Researcher: The target is mevalonate kinase from Cardiobacteriaceae, possibly just one domain of it, and the binder is a 74-residue minibinder.

Target sequence: MTKTLTASAPGSIMITGEHAVVYGAPAIVCAIEQRIRIRVITRTDREIHIESALAAHHTDLATLADHPQLRFLIAALRQNPPASGLDIAIDSDIDPTLGLGSSAAVTAAITALLYRLRGQNPDLLALHRAAYRTILTVQQRGSGADLAASLAGGIIAYQNRPFTVITPLPAPPSGLSLRYAGYKTPTAEVLARIAASATVDPEYYRDLYDRMGASSARSIAAAERGDWADFYHELNQYQEHMTALGVCDHTQAEHLAAARPQAHAVKISGSGLGDCILALADQPPPQHQAVVIAKTGVRFA

Starting binder sequence: MTEKQLKKFDKITKEMIDMAEEVAEERKEIKKELKKARKKGNKPMVDHLQKEFKVRLKHFFRVQKERAEQIEAL

Predicted complex (target, then binder):
Amino acid sequence: MTKTLTASAPGSIMITGEHAVVYGAPAIVCAIEQRIRIRVITRTDREIHIESALAAHHTDLATLADHPQLRFLIAALRQNPPASGLDIAIDSDIDPTLGLGSSAAVTAAITALLYRLRGQNPDLLALHRAAYRTILTVQQRGSGADLAASLAGGIIAYQNRPFTVITPLPAPPSGLSLRYAGYKTPTAEVLARIAASATVDPEYYRDLYDRMGASSARSIAAAERGDWADFYHELNQYQEHMTALGVCDHTQAEHLAAARPQAHAVKISGSGLGDCILALADQPPPQHQAVVIAKTGVRFA
Amino acid sequence: MTEKQLKKFDKITKEMIDMAEEVAEERKEIKKELKKARKKGNKPMVDHLQKEFKVRLKHFFRVQKERAEQIEAL
């Protein structure tokens, strides 16, 4: 019997907690209105046919051959194989060049679909655990924060240690907007550069990560009580820590300075050395594009 | 009890046991993280960890009660 199932999941942006979240600090992450949609149709054979803008790929349940453009999808299939072959169609609103959590969104959607095909509906934390394992298999790193936003929707507090925390937060009254630097540095390369610097002065970097974690915790507490002045202050403080970490280059510093007079808070969103500048402002600063929050995480059509 | 009811009983019971073991391990980890944060004088982190574990425990007890009620209804 043929089944057709469709799921979608939103992209995401980091609000605060970048880097420190890898070491167990809390973070704030937000789902954005741009979504990935995945439709599956069950087959009567064991073939897997995948169509997307990035690639077309044919394999089967015995091999589940990898594909460079579809590594997260294939990893999810290998970890949660369906009972039959599938036709899989992927459609995305997310510009993958902007650091908007495209890989996490695709992993969230396919993982939810594969569980649903087995007649299962895991809760948010169980779904996060399964999808996070897939992401780690492919990337060997990552905090799981973007995945948590893609699953939950809205703005959330996130922590992966000592246990996974995914908690809704109120949205700030200001608008959110992004300005892309025009380039990205792969997260692994950014982390390697920080690690190299940290070998020269490990106590400085440990103290810096502690201050970053304290700032993130204060940001979460401020949001929970509606103290937006403190919230904006802590975001600007976090940017000072990002600069001290060495991930704010000349171009980013110029973009931050250009936006700051027109914003309550500005900071790098993501790992740094590229990516976007996030502004929290009543109107988007020049060259920033407004961000619309997705209220709903992963869902079925 | 039917075969279908027995399968549901076994599933719910396993979920209850698995969650209890998970929360017990989380309690051990939170004690370690609190000790670290207190030693460093990191009060925002101490407050955050304590609050989040309280929320976790309230959720745990609520879910386990719901599961117990499902078993009674079988």

What does the site look like?

Modeller: The target offers nonpolar surface at loop residues A25, P26, P162 and F163 and helix residues A214 and A217. Its strands contribute Q159, V165 and T167, and its charged residues include R129, D210 and E224. The binder meets this site with two helices. All structures and binding effects here are computed, and confirming them would take experiments.

Researcher: Let's compare each design with the best so far, the parent sequence. What does R56K do?

Modeller: It is predicted to weaken binding, so R56 stays. This arginine, on binder helix 2, rests against the target's F163, while the lysine design has no reliable placement. Both residues are positive, which suggests that arginine's flat guanidinium group suits the aromatic ring in a way charge alone cannot.

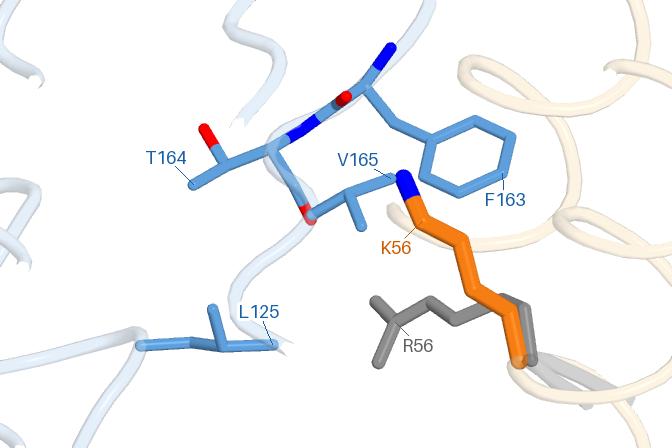
R56K overlaid on the parent's pose, with the old side chain gray, the new one orange, and target residues L125, F163, T164 and V165 blue. Throughout, dashed lines are the polar contacts of just the one model drawn; some don't hold up in repeat predictions, and the text doesn't count them.

Researcher: What about E29A, on helix 1?

Modeller: That substitution is also predicted to weaken binding and is dropped. The glutamate only grazes the target's P162, and the alanine design's position is uncertain. So marginal a contact does not explain the loss.

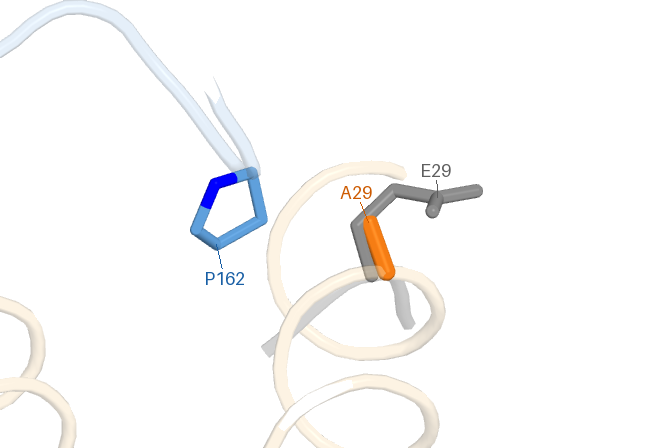
E29A with target residue P162.

Researcher: And K36R?

Modeller: K36R is predicted to strengthen binding and enters the parent sequence. The lysine on helix 1 has no lasting target contact, whereas arginine forms a salt bridge with the target's D210. Its longer reach and broader charged group probably make that pairing easier. The gain comes even though binder E33 and L49 lose contact with target P162, and binder K40 loses its packing against D210 while keeping its salt bridge.

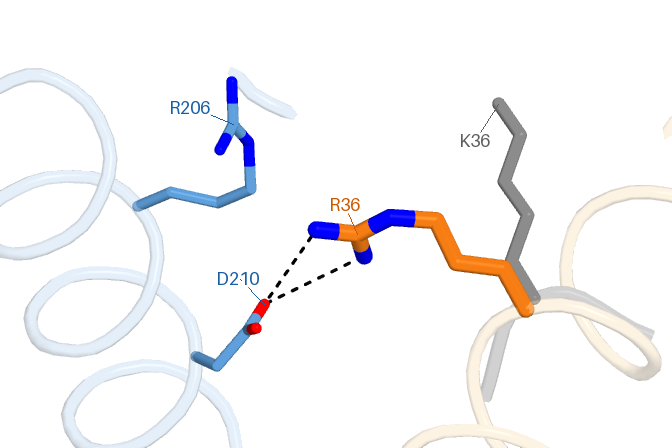
K36R with target residues R206 and D210.

Researcher: How do M45Q and K51R fare together?

Modeller: The pair is predicted to weaken binding greatly, and neither is kept. On helix 2, M45 lies against the target's A25, P26 and G213, and K51 forms a salt bridge with the target's E224. The new design yields no dependable contacts. A polar amide may suit methionine's nonpolar patch poorly, but either substitution could be responsible.

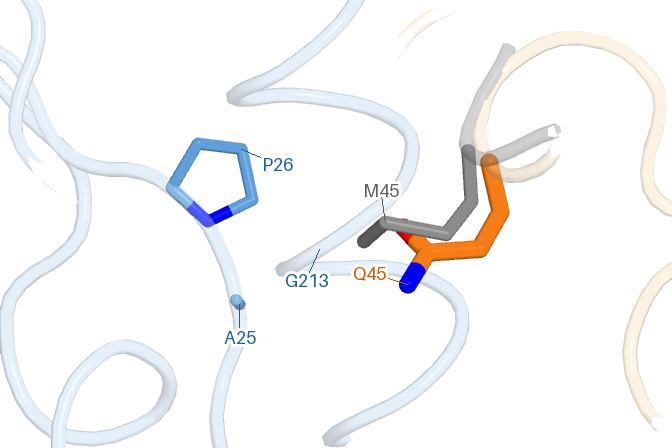
M45Q overlaid on the parent's pose, with target residues A25, P26 and G213.

Researcher: What happens with K40M and M45W?

Modeller: These are predicted to weaken binding sharply, leaving the parent sequence unchanged. Methionine cannot make the salt bridge from K40, on helix 1, to the target's D210, and tryptophan may be too bulky beside the target's A25 and P26. With no trustworthy bound structure and two simultaneous changes, both explanations remain open.

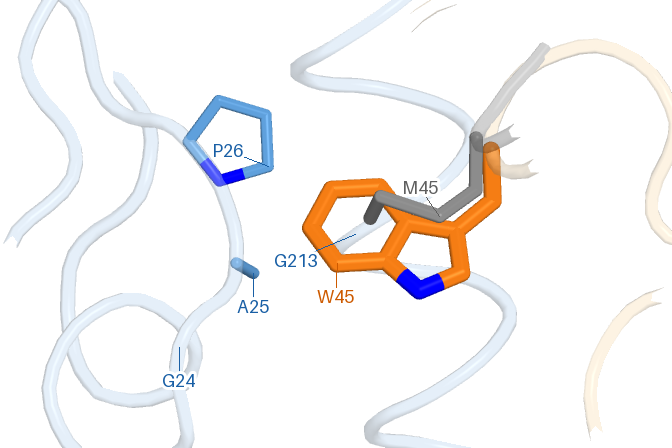
M45W with target residues G24, A25, P26 and G213.

Researcher: What does H48M do?

Modeller: It is predicted to weaken binding by a large margin, so histidine stays. H48, on helix 2, touches the target's P26 and A217 and hydrogen-bonds to its Q159. The methionine design cannot be placed with confidence. A flexible, nonpolar chain is plausibly a poor replacement for a ring that supplies both packing and a polar bond.

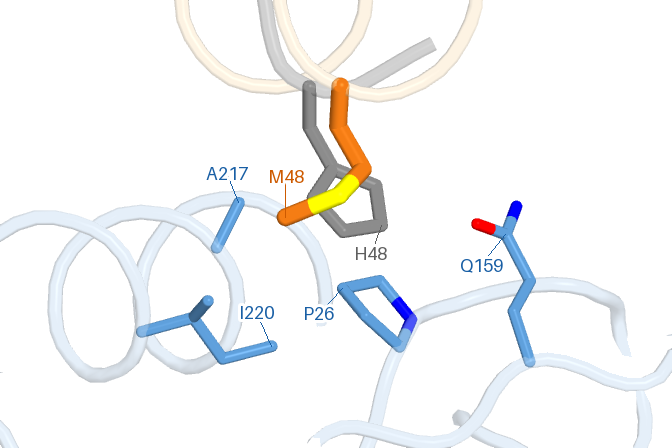
H48M with target residues P26, Q159, A217 and I220.

Researcher: And P44Y?

Modeller: Tyrosine there is predicted to weaken binding and is not carried forward. P44 sits early in helix 2, against the target's A214 and R218, and where the tyrosine design would sit is unclear. Proline is compact and often favors the start of a helix, so the substitution could disturb either fit or local shape.

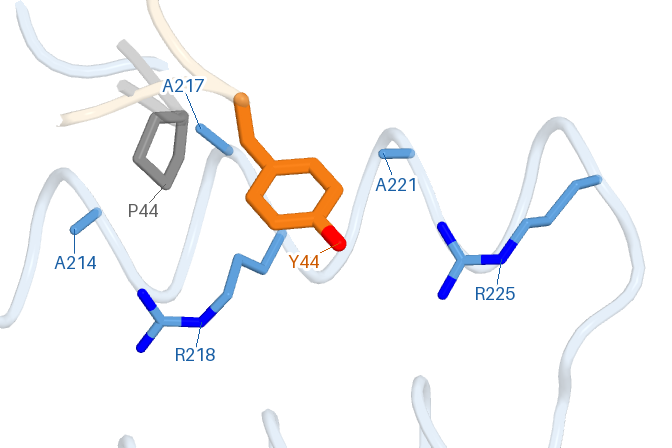
P44Y with target residues A214, A217, R218, A221 and R225.

Researcher: What about I30M combined with P44N?

Modeller: Together they are predicted to weaken binding severely, and both are discarded. I30, on helix 1, normally contacts the target's P162 and F163, so this design alters two packing sites, and no convincing arrangement emerges. Methionine's flexibility or the loss of proline's ring might matter, but their effects cannot be separated.

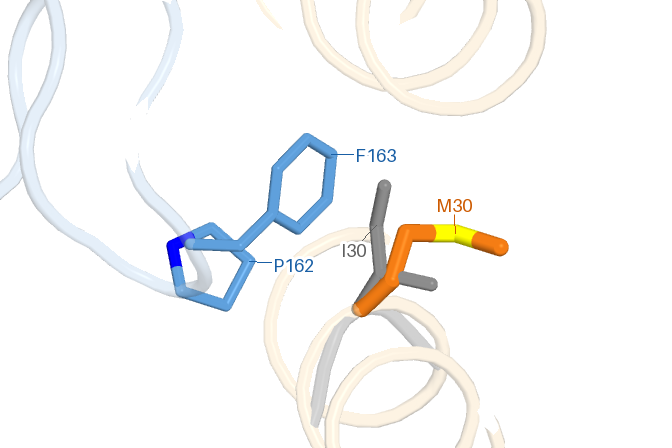
I30M overlaid on the parent's pose, with target residues P162 and F163.

Researcher: How does I30L compare with the parent sequence?

Modeller: I30L is predicted to strengthen binding greatly, and it joins K36R. Isoleucine touches the target's P162 and F163, while leucine touches only P162. Elsewhere, binder N42 gains contact with target A214, and binder L49 returns to P162. Leucine branches farther from the backbone and generally suits helices better, so it may help the binder settle against the site.

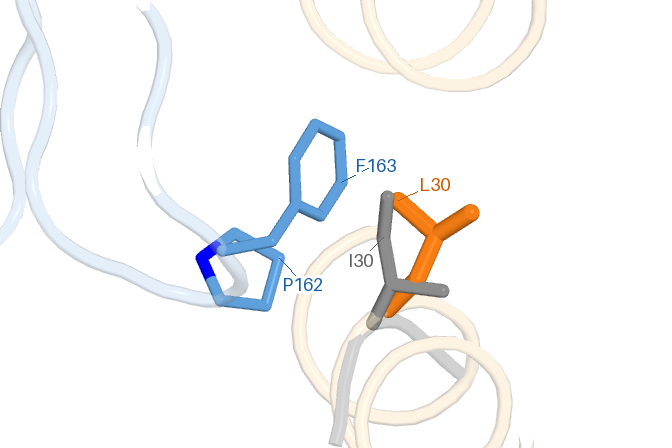
I30L with target residues P162 and F163.

Researcher: What is the effect of F53M?

Modeller: This is predicted to weaken binding substantially, so the parent sequence stands. F53, on helix 2, leans on the target's F163, and the methionine design has no well-defined binding position. Methionine is also hydrophobic, so the likely loss is the broad, rigid surface of an aromatic ring.

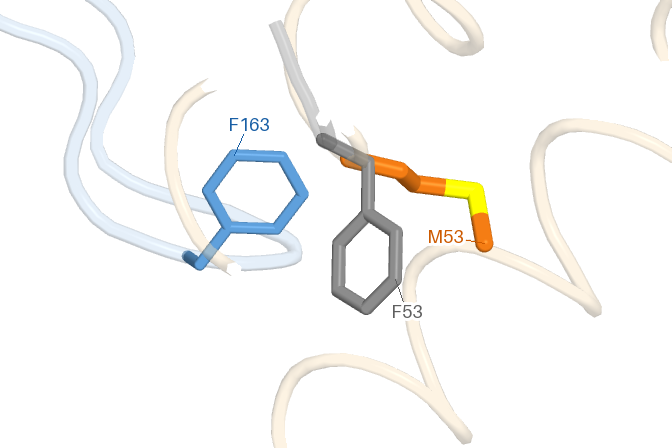
F53M overlaid on the parent's pose, with target residue F163.

Researcher: And L30F?

Modeller: The substitution is predicted to weaken binding, and leucine remains. Phenylalanine still touches the target's P162, but binder N42 leaves target A214, and hydrogen bonds disappear from binder E52 to target T167 and from binder H59 to target D123. The larger ring may shift the binder enough to disturb distant contacts.

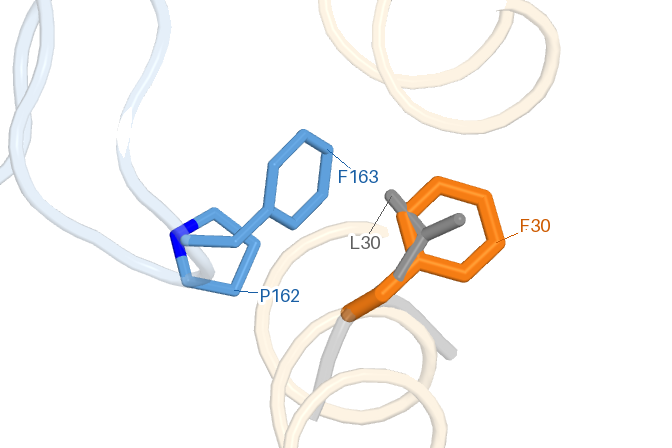
L30F with target residues P162 and F163.

Researcher: What does H48V give?

Modeller: Valine is predicted to weaken binding and is not kept. In this parent sequence, histidine contacts the target's P26 and I220 and hydrogen-bonds to its Q159. Valine touches target P26 and A217 but cannot make that bond. Binder E52 and V55 gain packing, while N42, M45 and L49 lose some. Since methionine also fares worse here, the hydrogen bond probably matters.

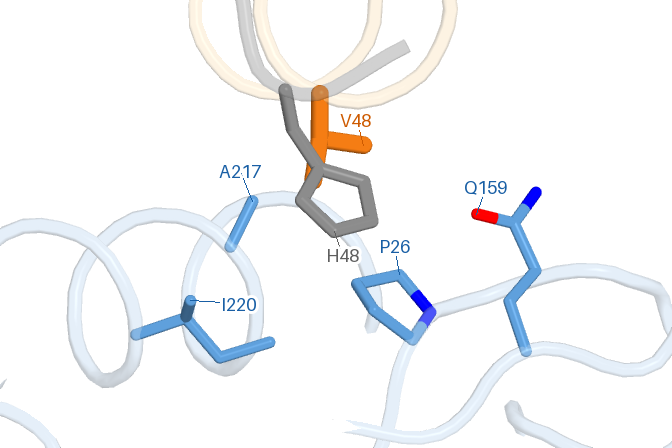
H48V with target residues P26, Q159, A217 and I220.

Researcher: How about F53I with R56F?

Modeller: That combination is predicted to weaken binding greatly, so neither is adopted. Both original residues lie against the target's F163, and their replacements cannot be reliably located on the target. A ring at binder position 56 apparently does not make up for removing both the ring at 53 and the arginine.

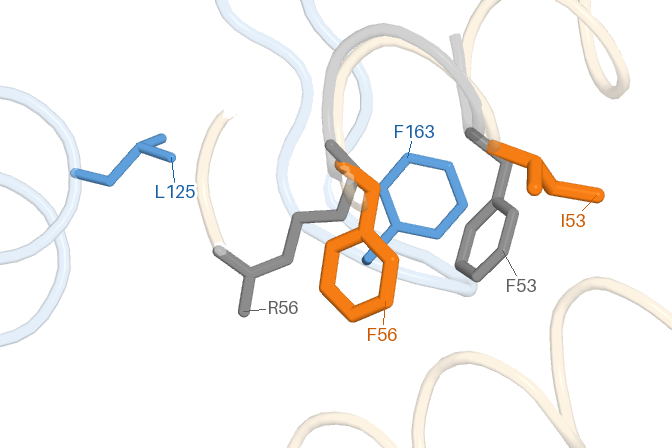
F53I and R56F overlaid on the parent's pose, with target residues L125 and F163.

Researcher: And R56P alone?

Modeller: It is predicted to weaken binding sharply, and arginine is retained. The arginine contact with the target's F163 is removed, and no credible complex emerges. Proline lacks the backbone hydrogen needed within a helix, so it may also distort helix 2.

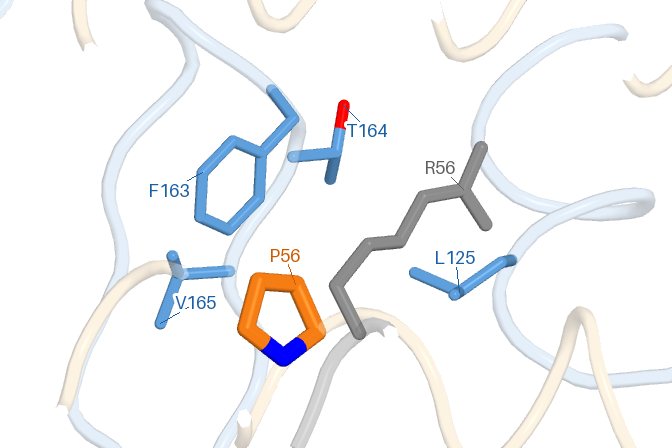
R56P overlaid on the parent's pose, with target residues L125, F163, T164 and V165.

Researcher: What happens with E52A and F53W?

Modeller: The pair is predicted to strengthen binding greatly, and both enter the parent sequence. E52, on helix 2, touches the target's F163, V165 and T167 and hydrogen-bonds to T167, but sits near the target's similarly negative E224. Alanine keeps only the F163 contact, and tryptophan meets F163 as phenylalanine does. Binder L30, P44 and H48 gain packing, while N42, L49 and K51 lose some. Less charge repulsion and a larger aromatic surface could both help, but neither substitution is isolated.

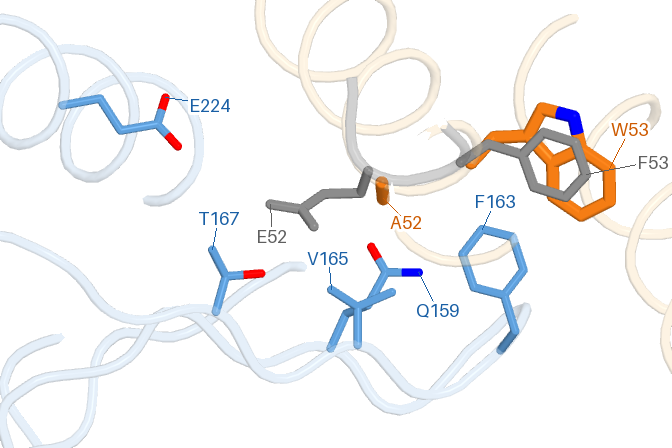
E52A and F53W with target residues Q159, F163, V165, T167 and E224.

Researcher: Which design ranks best overall?

Modeller: The one carrying I30L, K36R, E52A and F53W. Together these are predicted to strengthen binding greatly over the start, and the interface is modelled with confidence.

Final binder sequence: MTEKQLKKFDKITKEMIDMAEEVAEERKELKKELKRARKKGNKPMVDHLQKAWKVRLKHFFRVQKERAEQIEAL

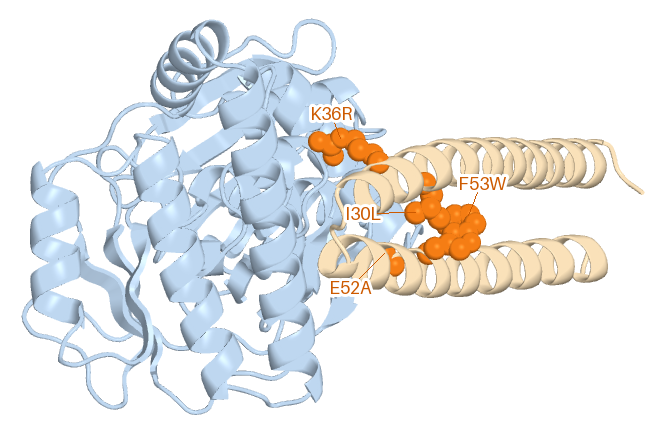
The whole final complex, with the target pale blue, the binder pale orange, and side chains that differ from the start as orange spheres.

Researcher: What does this target want from a binder?

Modeller: The predictions favor covering the target's P162 and F163 with leucine at binder position 30, an aromatic ring at 53 and arginine at 56, with tryptophan at 53 and alanine at 52 the best pairing tried. They also favor histidine at binder position 48, bonding to target Q159, and compact proline at 44. Binder M45 covers target A25 and P26, though its replacements appear only in paired substitutions. Among charges, arginine is favored at binder position 36, facing target D210, and the best design retains salt bridges from binder E22, K40 and K51 to target R129, D210 and E224, respectively.

The predictions argue against bulky rings at binder positions 30 and 44, nonpolar replacements at 48, methionine at 53, lysine or proline at 56, and alanine at 29. A negative charge at binder position 52, near target E224, may also be worth avoiding.